# Side-chain replacements in a nanobody against SdhE

The target was the FAD assembly factor SdhE from Alphaproteobacteria.

Target sequence: MKNNNYKQKLIKKLKYRSIYSGSKESDFILSNFAKKNLNNLSISELESYEKFLTLGDVNIWNWVSKNETTPFFEDQNYVKFILLMRNN

Starting nanobody, numbered sequentially along the chain: QVQLVESGGGLVRPGGSLRLSCAASGSIFGIVVMGWYRQAPGKQRELVARIYSNSGTGYADSVKGRFTISRDNAKNAVYLQMNSLKPEDTAVYYCNALQLTSTVRDYWGQGTQVTVSS

Predicted starting complex, target first:
């Protein structure tokens, strides 16, 4: 069962993981994104963000900071996250 | 509010071609990504092709070399040229757009049926 309590726990977990992502550069990008956006994401988008974080902080940094061509992501939410992170 | 309208679907024999069109209308400022997805009966919706406003493209492995996505930026329209069609390409094809303002919103068309059958 997925409900508001589940959503709030997931948000708290993902905010923590966004702050402590592995490097100072990725921590800044991810913590800023989490602060601005996680409360407004659906449960399904939050679950996508959780999986997105597993792609690795170096990869995320490259896609966001260096405007590198992203892989052909099956999950469109990854493209949306990168676009939002690039737009700050 | 963005409206996406697909056209160009139909019935075609294996080896044939179709060209899908998707026109965006309404509050279209800020559309930065458009693409085509498809869903066959009993399967998950899958991304087929994506095009960015800078004309960068990406394709699913199953359609590379056969399908071509293109964009008319002046019309905010996207096209999917589908050549060498196979029975496994049979699906409802959906147009998708991502709009970037202060947030990212995605829009979907109603879909157009493509059927590849002898």
């Amino acid at each position: 069962m997925k409900n508001n309590n589940y959503k709030q726990k997931l948000i708290k977990k993902l905010k923590y993981r966004s702050i402590y992502s592995g490097s100072k550069e990725s921590d800044f990008i991810l913590s800023n994104f989490a602060k601005k956006n996680l409360n407004n994401l659906s449960i399904s988008e939050l679950e996508s963000y959780e999986k997105f974080l597993t792609l690795g902080d170096v990869n995320i940094w490259n896609w966001v900071s260096k405007n590198e061509t992203t892989p052909f992501f099956e999950d469109q939410n990854y493209v949306k996250f990168i676009l939002l992170m690039r737009n700050n | 509010q963005v409206q996406l309208v697909e056209s160009g679907g139909g019935l075609v024999r294996p080896g044939g071609s179709l060209r899908l069109s998707c026109a965006a209308s309404g509050s279209i400022f800020g559309i930065v990504v458009m693409g085509w997805y498809r869903q066959a009966p009993g399967k998950q919706r899958e991304l087929v092709a994506r095009i960015y406003s800078n004309s960068g493209t990406g394709y699913a492995d199953s359609v590379k070399g056969r399908f071509t996505i293109s964009r008319d930026n002046a019309k905010n329209a996207v096209y999917l040229q589908m050549n060498s069609l196979k029975p496994e390409d049979t699906a409802v094809y959906y147009c998708n757009a991502l709009q970037l303002t202060s947030t990212v919103r995605d829009y979907w068309g109603q879909g157009t049926q493509v059927t590849v059958s002898s």

All structures and outcomes here were computed predictions, and none was confirmed by experiment.

## Round 1: Y59N and V104F

Binder Tyr59 in CDR2 grazed target Phe72, while Val104 in CDR3 lay against target Lys80 and Leu84. The double replacement ranked far lower than the starting design, which remained the incumbent. No reliable complex was predicted. Phenylalanine may have been too bulky for the valine's place, though neither replacement was tested alone.

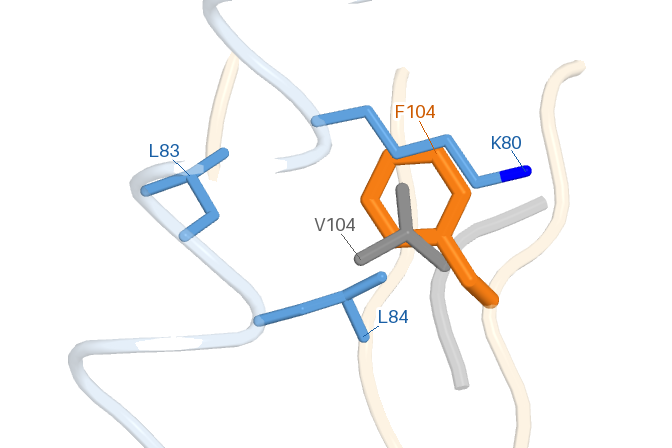
V104F beside target Lys80, Leu83 and Leu84, with the old side chain gray, the new one orange and target residues blue. Here and below, any dashes link polar atoms that lie close in one sampled model; some don't hold up in repeat predictions, and the text doesn't count them.

## Round 2: I28T and F29Y

Ile28 and Phe29, in the binder's CDR1, made no lasting contact with the target. Predicted binding was essentially unchanged, and the pair was not kept. The more polar side chains also stayed clear of the target, which probably explained the indifference.

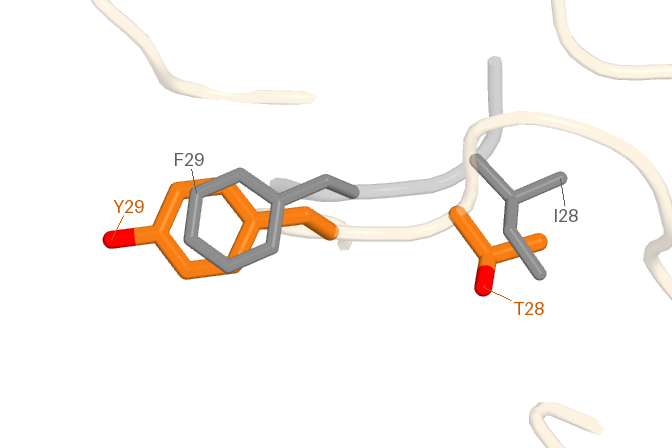
I28T and F29Y, with no target residue near enough to draw.

## Round 3: N96Y

Binder Asn96 in CDR3 formed a hydrogen bond with target Gln76. By the model, the tyrosine variant was far less likely to bind and was dropped. It had no dependable placement, suggesting that a large ring fitted poorly where a short amide had served.

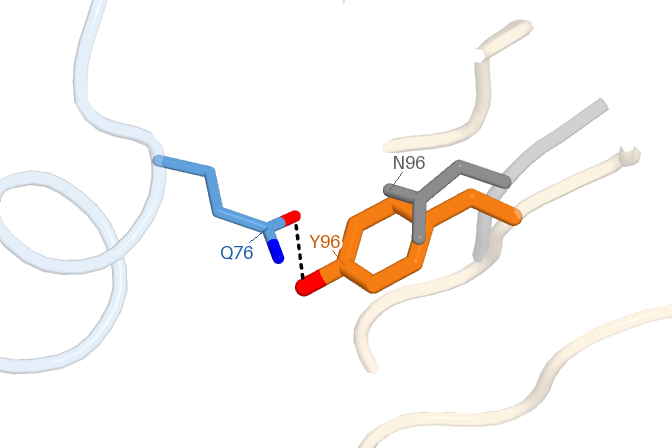
N96Y beside target Gln76.

## Round 4: L98F and S102I

In CDR3, Leu98 nestled among Gln76, Val79, Lys80 and Leu83 of a target helix, while binder Ser102 only brushed target Leu84. The pair was expected to hurt greatly, so the incumbent stood. No trustworthy complex emerged. Crowding at the closely surrounded position 98 was a plausible cause, but S102I could have contributed.

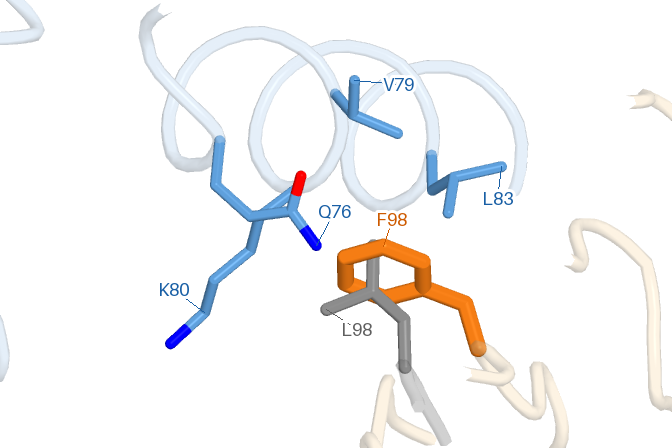
L98F among target Gln76, Val79, Lys80 and Leu83.

## Round 5: Y52W and G56Q

In CDR2, Tyr52 hydrogen-bonded to target Thr70, and binder Gly56 had no steady partner. Predicted binding was stronger, and this design became the incumbent. Trp52 rested against target Thr69, Thr70 and Val79, and Gln56 reached target Thr69. Broader packing apparently outweighed the lost hydrogen bond, although the credit could not be divided between the replacements.

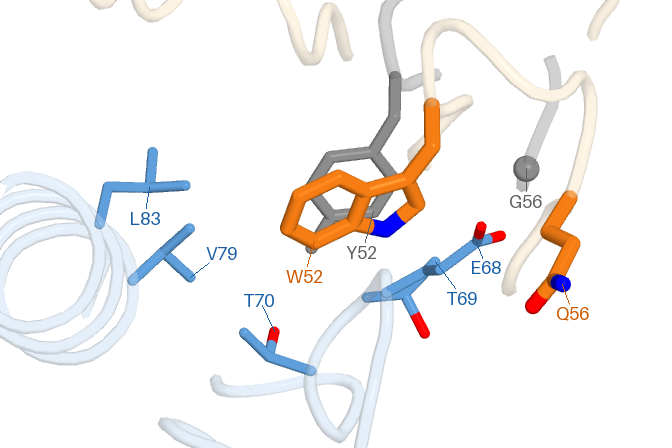
Y52W and G56Q near target Thr69, Thr70 and Val79.

## Round 6: V104D and D106E

Binder Val104 now touched target Lys80, Leu83 and Leu84, and Asp106, also in CDR3, formed a salt bridge with that lysine. The variant ranked far below the incumbent and was discarded. It yielded no reliable structure. A carboxylate at position 104 would probably pay heavily for shedding water beside two leucines, though this round could not separate the replacements.

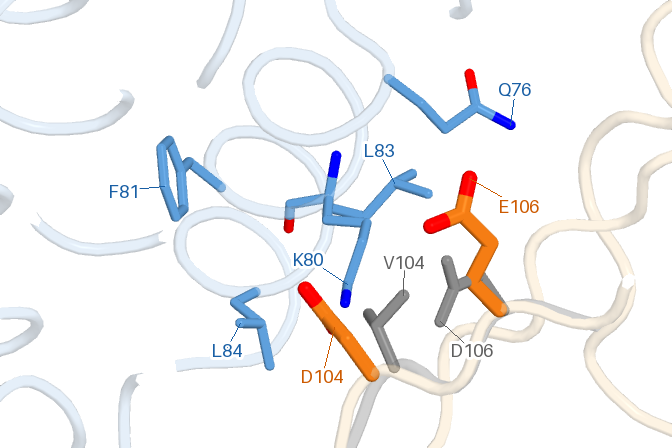
V104D and D106E laid onto the incumbent's pose, near target Lys80, Leu83 and Leu84.

## Round 7: R50T and L100D

Arg50 in CDR2 touched target Phe72 and hydrogen-bonded to the target's Gln76 and Phe73 backbone. Leu100 in CDR3 lay against target Asn87. The variant ranked about level with the incumbent, which stayed.

Thr50 kept only the Phe72 contact, and Asp100 hydrogen-bonded to Asn87. Binder Tyr37 and Leu98 lost their contacts with Gln76, and binder Thr101 lost its backbone hydrogen bond to Asn87. The contacts did not readily explain why these losses cost so little.

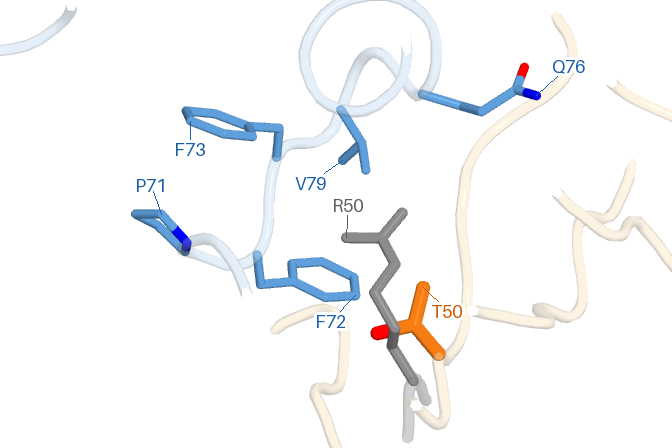
R50T near target Phe72, Phe73 and Gln76.

## Round 8: Y59R

Binder Tyr59 sat at the rim of the interface, just reaching target Phe72. Arginine was expected neither to help nor to hurt, and was not adopted. It made the same glancing contact, so its charge probably had little to act on.

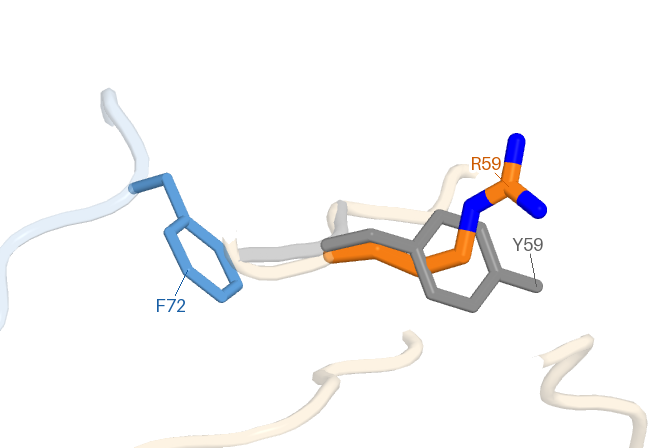
Y59R beside target Phe72.

## Round 9: R50M and L98D

Binder Arg50 engaged target Phe72, Phe73 and Gln76, while binder Leu98 covered the target helix from Gln76 to Leu83. Predicted binding was much weaker, and both replacements were dropped. No credible complex was found. Burying a charge against target Val79 and Leu83 was a likely penalty, with methionine's share unknown.

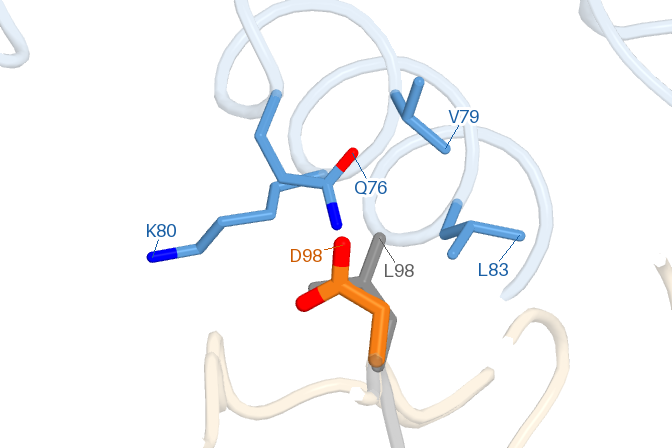
L98D laid onto the incumbent's pose, among target Gln76, Val79, Lys80 and Leu83.

## Round 10: R50Y and L100M

Binder Arg50 linked the target's Phe72 loop to its Gln76, and binder Leu100 touched target Asn87. The model judged this variant far less likely to bind, leaving the incumbent in place. Its placement was uncertain. A rigid ring may have fitted worse than flexible arginine, but L100M was not tested separately.

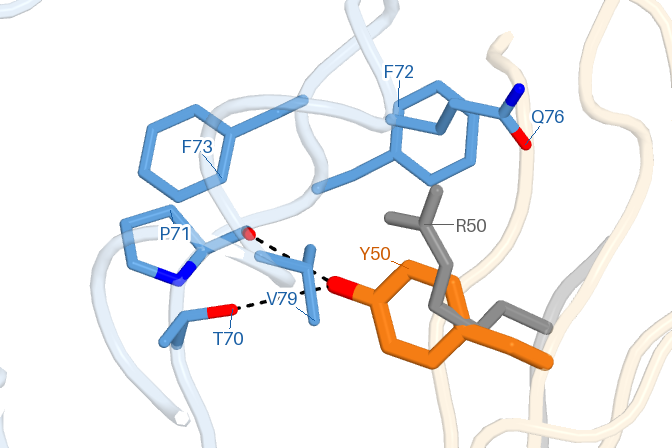
R50Y near target Phe72, Phe73 and Gln76.

## Round 11: R50N

Binder Arg50, with its hydrogen bonds to target Phe73 and Gln76, was replaced alone. The ranking hardly moved, and arginine was retained. Asn50 touched only target Phe72, while binder Ser102 gained a backbone hydrogen bond to target Asn87. Arginine's bonds seemed dispensable in this background, perhaps because the new bond compensated.

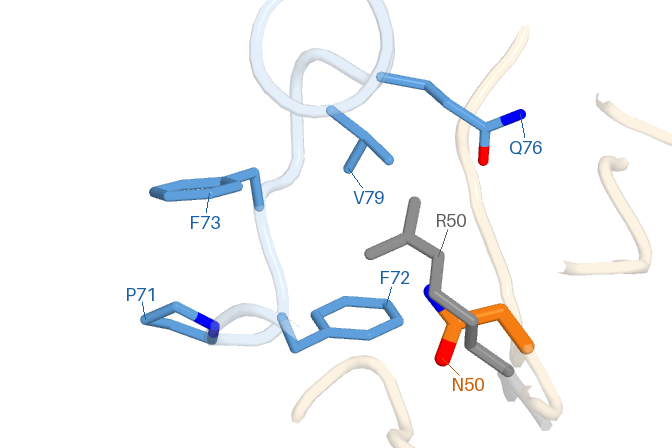
R50N near target Phe72, Phe73 and Gln76.

## Round 12: R105L

Binder Arg105 in CDR3 had no persistent target contact. The leucine variant ranked higher and became the incumbent. Leu105 made no steady contact either, and binder Trp52 lost touch with target Thr70, so the contacts did not explain the gain. An indirect effect on loop shape or charge was possible.

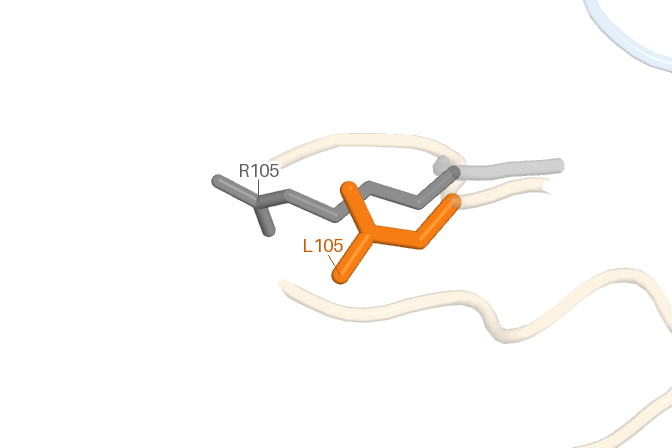
R105L, with no target residue near enough to draw.

## Round 13: Y59V and D106E

Binder Tyr59 skimmed target Phe72, and binder Asp106 lay against target Lys80 in a salt bridge. Together the replacements were expected to help, and both were carried forward.

Val59 still only skimmed Phe72, and Glu106 preserved both the packing and the salt bridge. Glutamate's longer reach may have suited the lysine, but neither replacement was isolated. Its acceptance here pointed to V104D as the likelier problem in round 6.

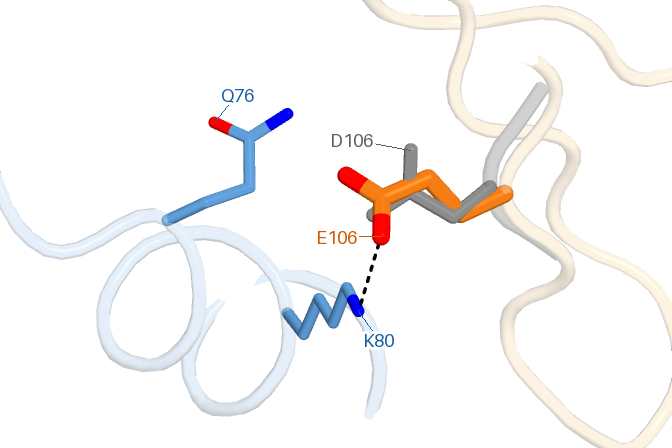
D106E near target Gln76 and Lys80.

## Round 14: N96Y

Binder Asn96 still hydrogen-bonded to target Gln76 when tyrosine was tried in the updated incumbent. Predicted binding was again far weaker, so asparagine stayed. Tyr96 both bonded to and pressed against Gln76, but binder Leu98 lost contact with target Val79. The ring may have kept its own bond at the expense of neighboring packing.

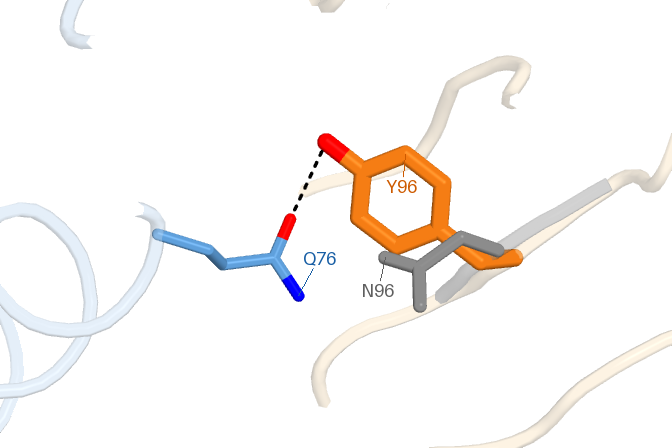
N96Y in the updated incumbent, beside target Gln76.

## Round 15: L98R

Binder Leu98 sat among target Gln76, Val79, Lys80 and Leu83. With arginine there, the design was far less likely to bind, by the model, and was set aside. No dependable structure resulted. A long, positive side chain probably suited neither the hydrophobic patch nor the nearby lysine, and this single replacement supported the earlier suspicions about position 98.

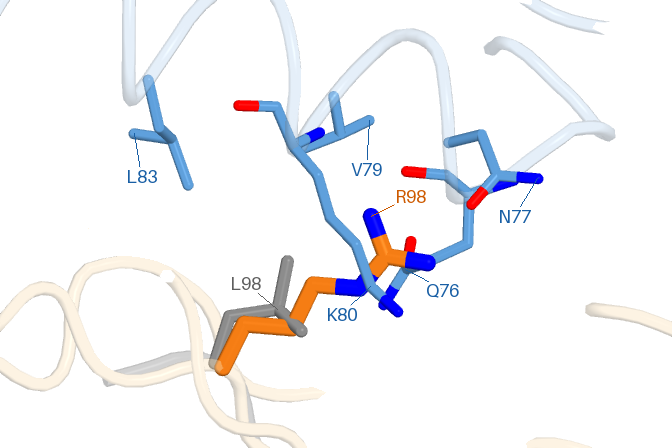
L98R laid onto the incumbent's pose, among target Gln76, Val79, Lys80 and Leu83.

## Round 16: R50F

Binder Arg50 now touched target Val79 while hydrogen-bonding to the target's Gln76 and Phe73 backbone. Phenylalanine ranked far lower and was rejected.

The ring lay against target Pro71 and Phe72 without those bonds. Binder Tyr37, Trp52 and Ala60 gained packing, but binder Leu100 and Glu106 lost theirs on target Leu83 and Lys80, respectively. Accommodating the ring may have pulled CDR3 away from the helix.

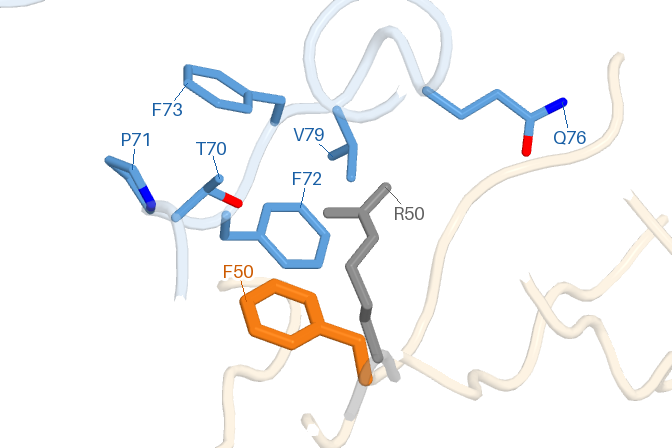
R50F near target Pro71, Phe72, Phe73 and Gln76.

## Round 17: V32Y and L100N

Val32 in CDR1 touched target Leu83, and binder Leu100 touched target Leu83 and Asn87. The pair was expected to hurt, and the incumbent held.

Tyr32 hydrogen-bonded to the target's Arg86 and Glu68 backbone and lay against its Val79 and Leu83. Asn100 touched Leu83 and bonded to Asn87, and binder Leu47 and Arg50 also gained contacts. However, binder Trp52 lost target Val79 and Leu83, and binder Leu98 lost target Lys80. The added polar bonds apparently did not repay the displaced packing.

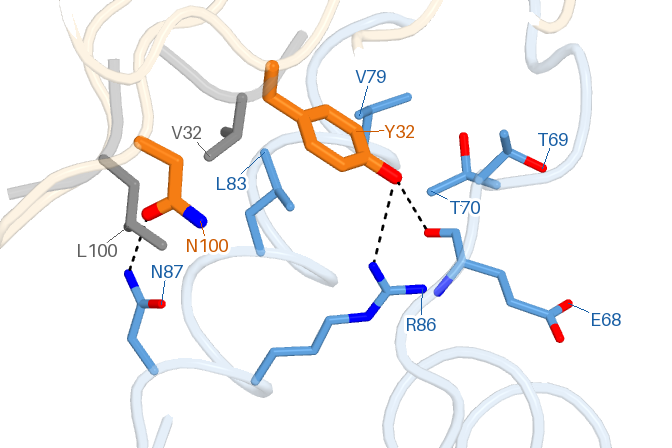
V32Y and L100N near target Glu68, Val79, Leu83, Arg86 and Asn87.

## Round 18: R50S

Binder Arg50 reached target Phe73, Gln76 and Val79. With serine, predicted binding was weaker, so arginine remained. Ser50 scarcely reached target Phe72. Binder Ala60 gained contact with that residue, but binder Leu98 and Leu100 both lost target Leu83. Since asparagine had been tolerated without arginine's bonds, the cost may have come from this loosened packing or from the changed background.

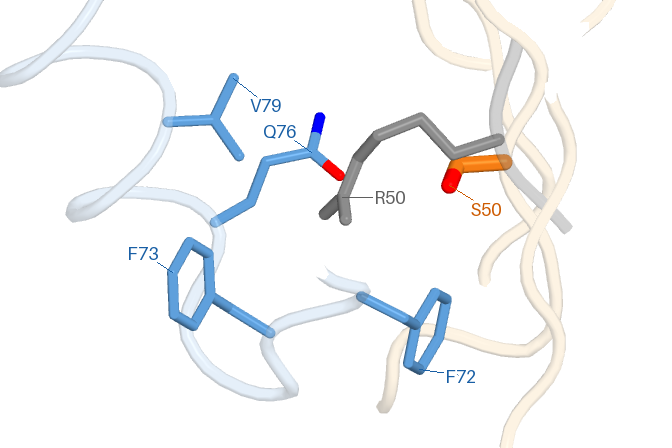
R50S near target Phe72, Phe73, Gln76 and Val79.

## The best design and what the predictions favored

The best design carried Y52W, G56Q, Y59V, R105L and D106E. It ranked far higher than the start, with a confidently predicted interface.

Final sequence: QVQLVESGGGLVRPGGSLRLSCAASGSIFGIVVMGWYRQAPGKQRELVARIWSNSQTGVADSVKGRFTISRDNAKNAVYLQMNSLKPEDTAVYYCNALQLTSTVLEYWGQGTQVTVSS

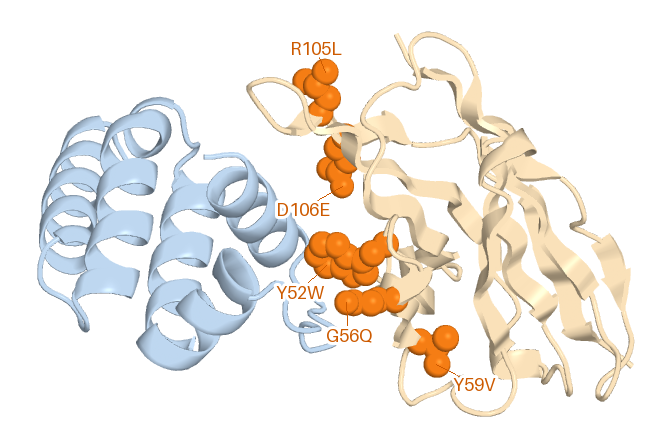
The final complex, with the target pale blue, the binder pale orange and side chains that differ from the start as orange spheres.

The predictions favored hydrophobic cover for the target helix around Val79, Leu83 and Leu84. Binder Leu98 was central, flanked by aliphatic Val32, Leu100 and Val104 and the broad ring of Trp52, which arrived together with Gln56.

Polar partners surrounded that core. Binder Tyr37, Arg50 and the compact Asn96 bonded to target Gln76, an acidic residue at binder position 106 paired with target Lys80, and binder Thr101 made a backbone hydrogen bond to target Asn87. Framework Leu47 covered target Phe72, and leucine was preferred to arginine at binder position 105 despite making no steady contact.

The predictions disfavored charge at binder position 98 and probably 104, and aromatic rings at 50 and 96, probably also at 98 and 104. Extra hydrogen bonds were no advantage when packing on the helix was lost along with them.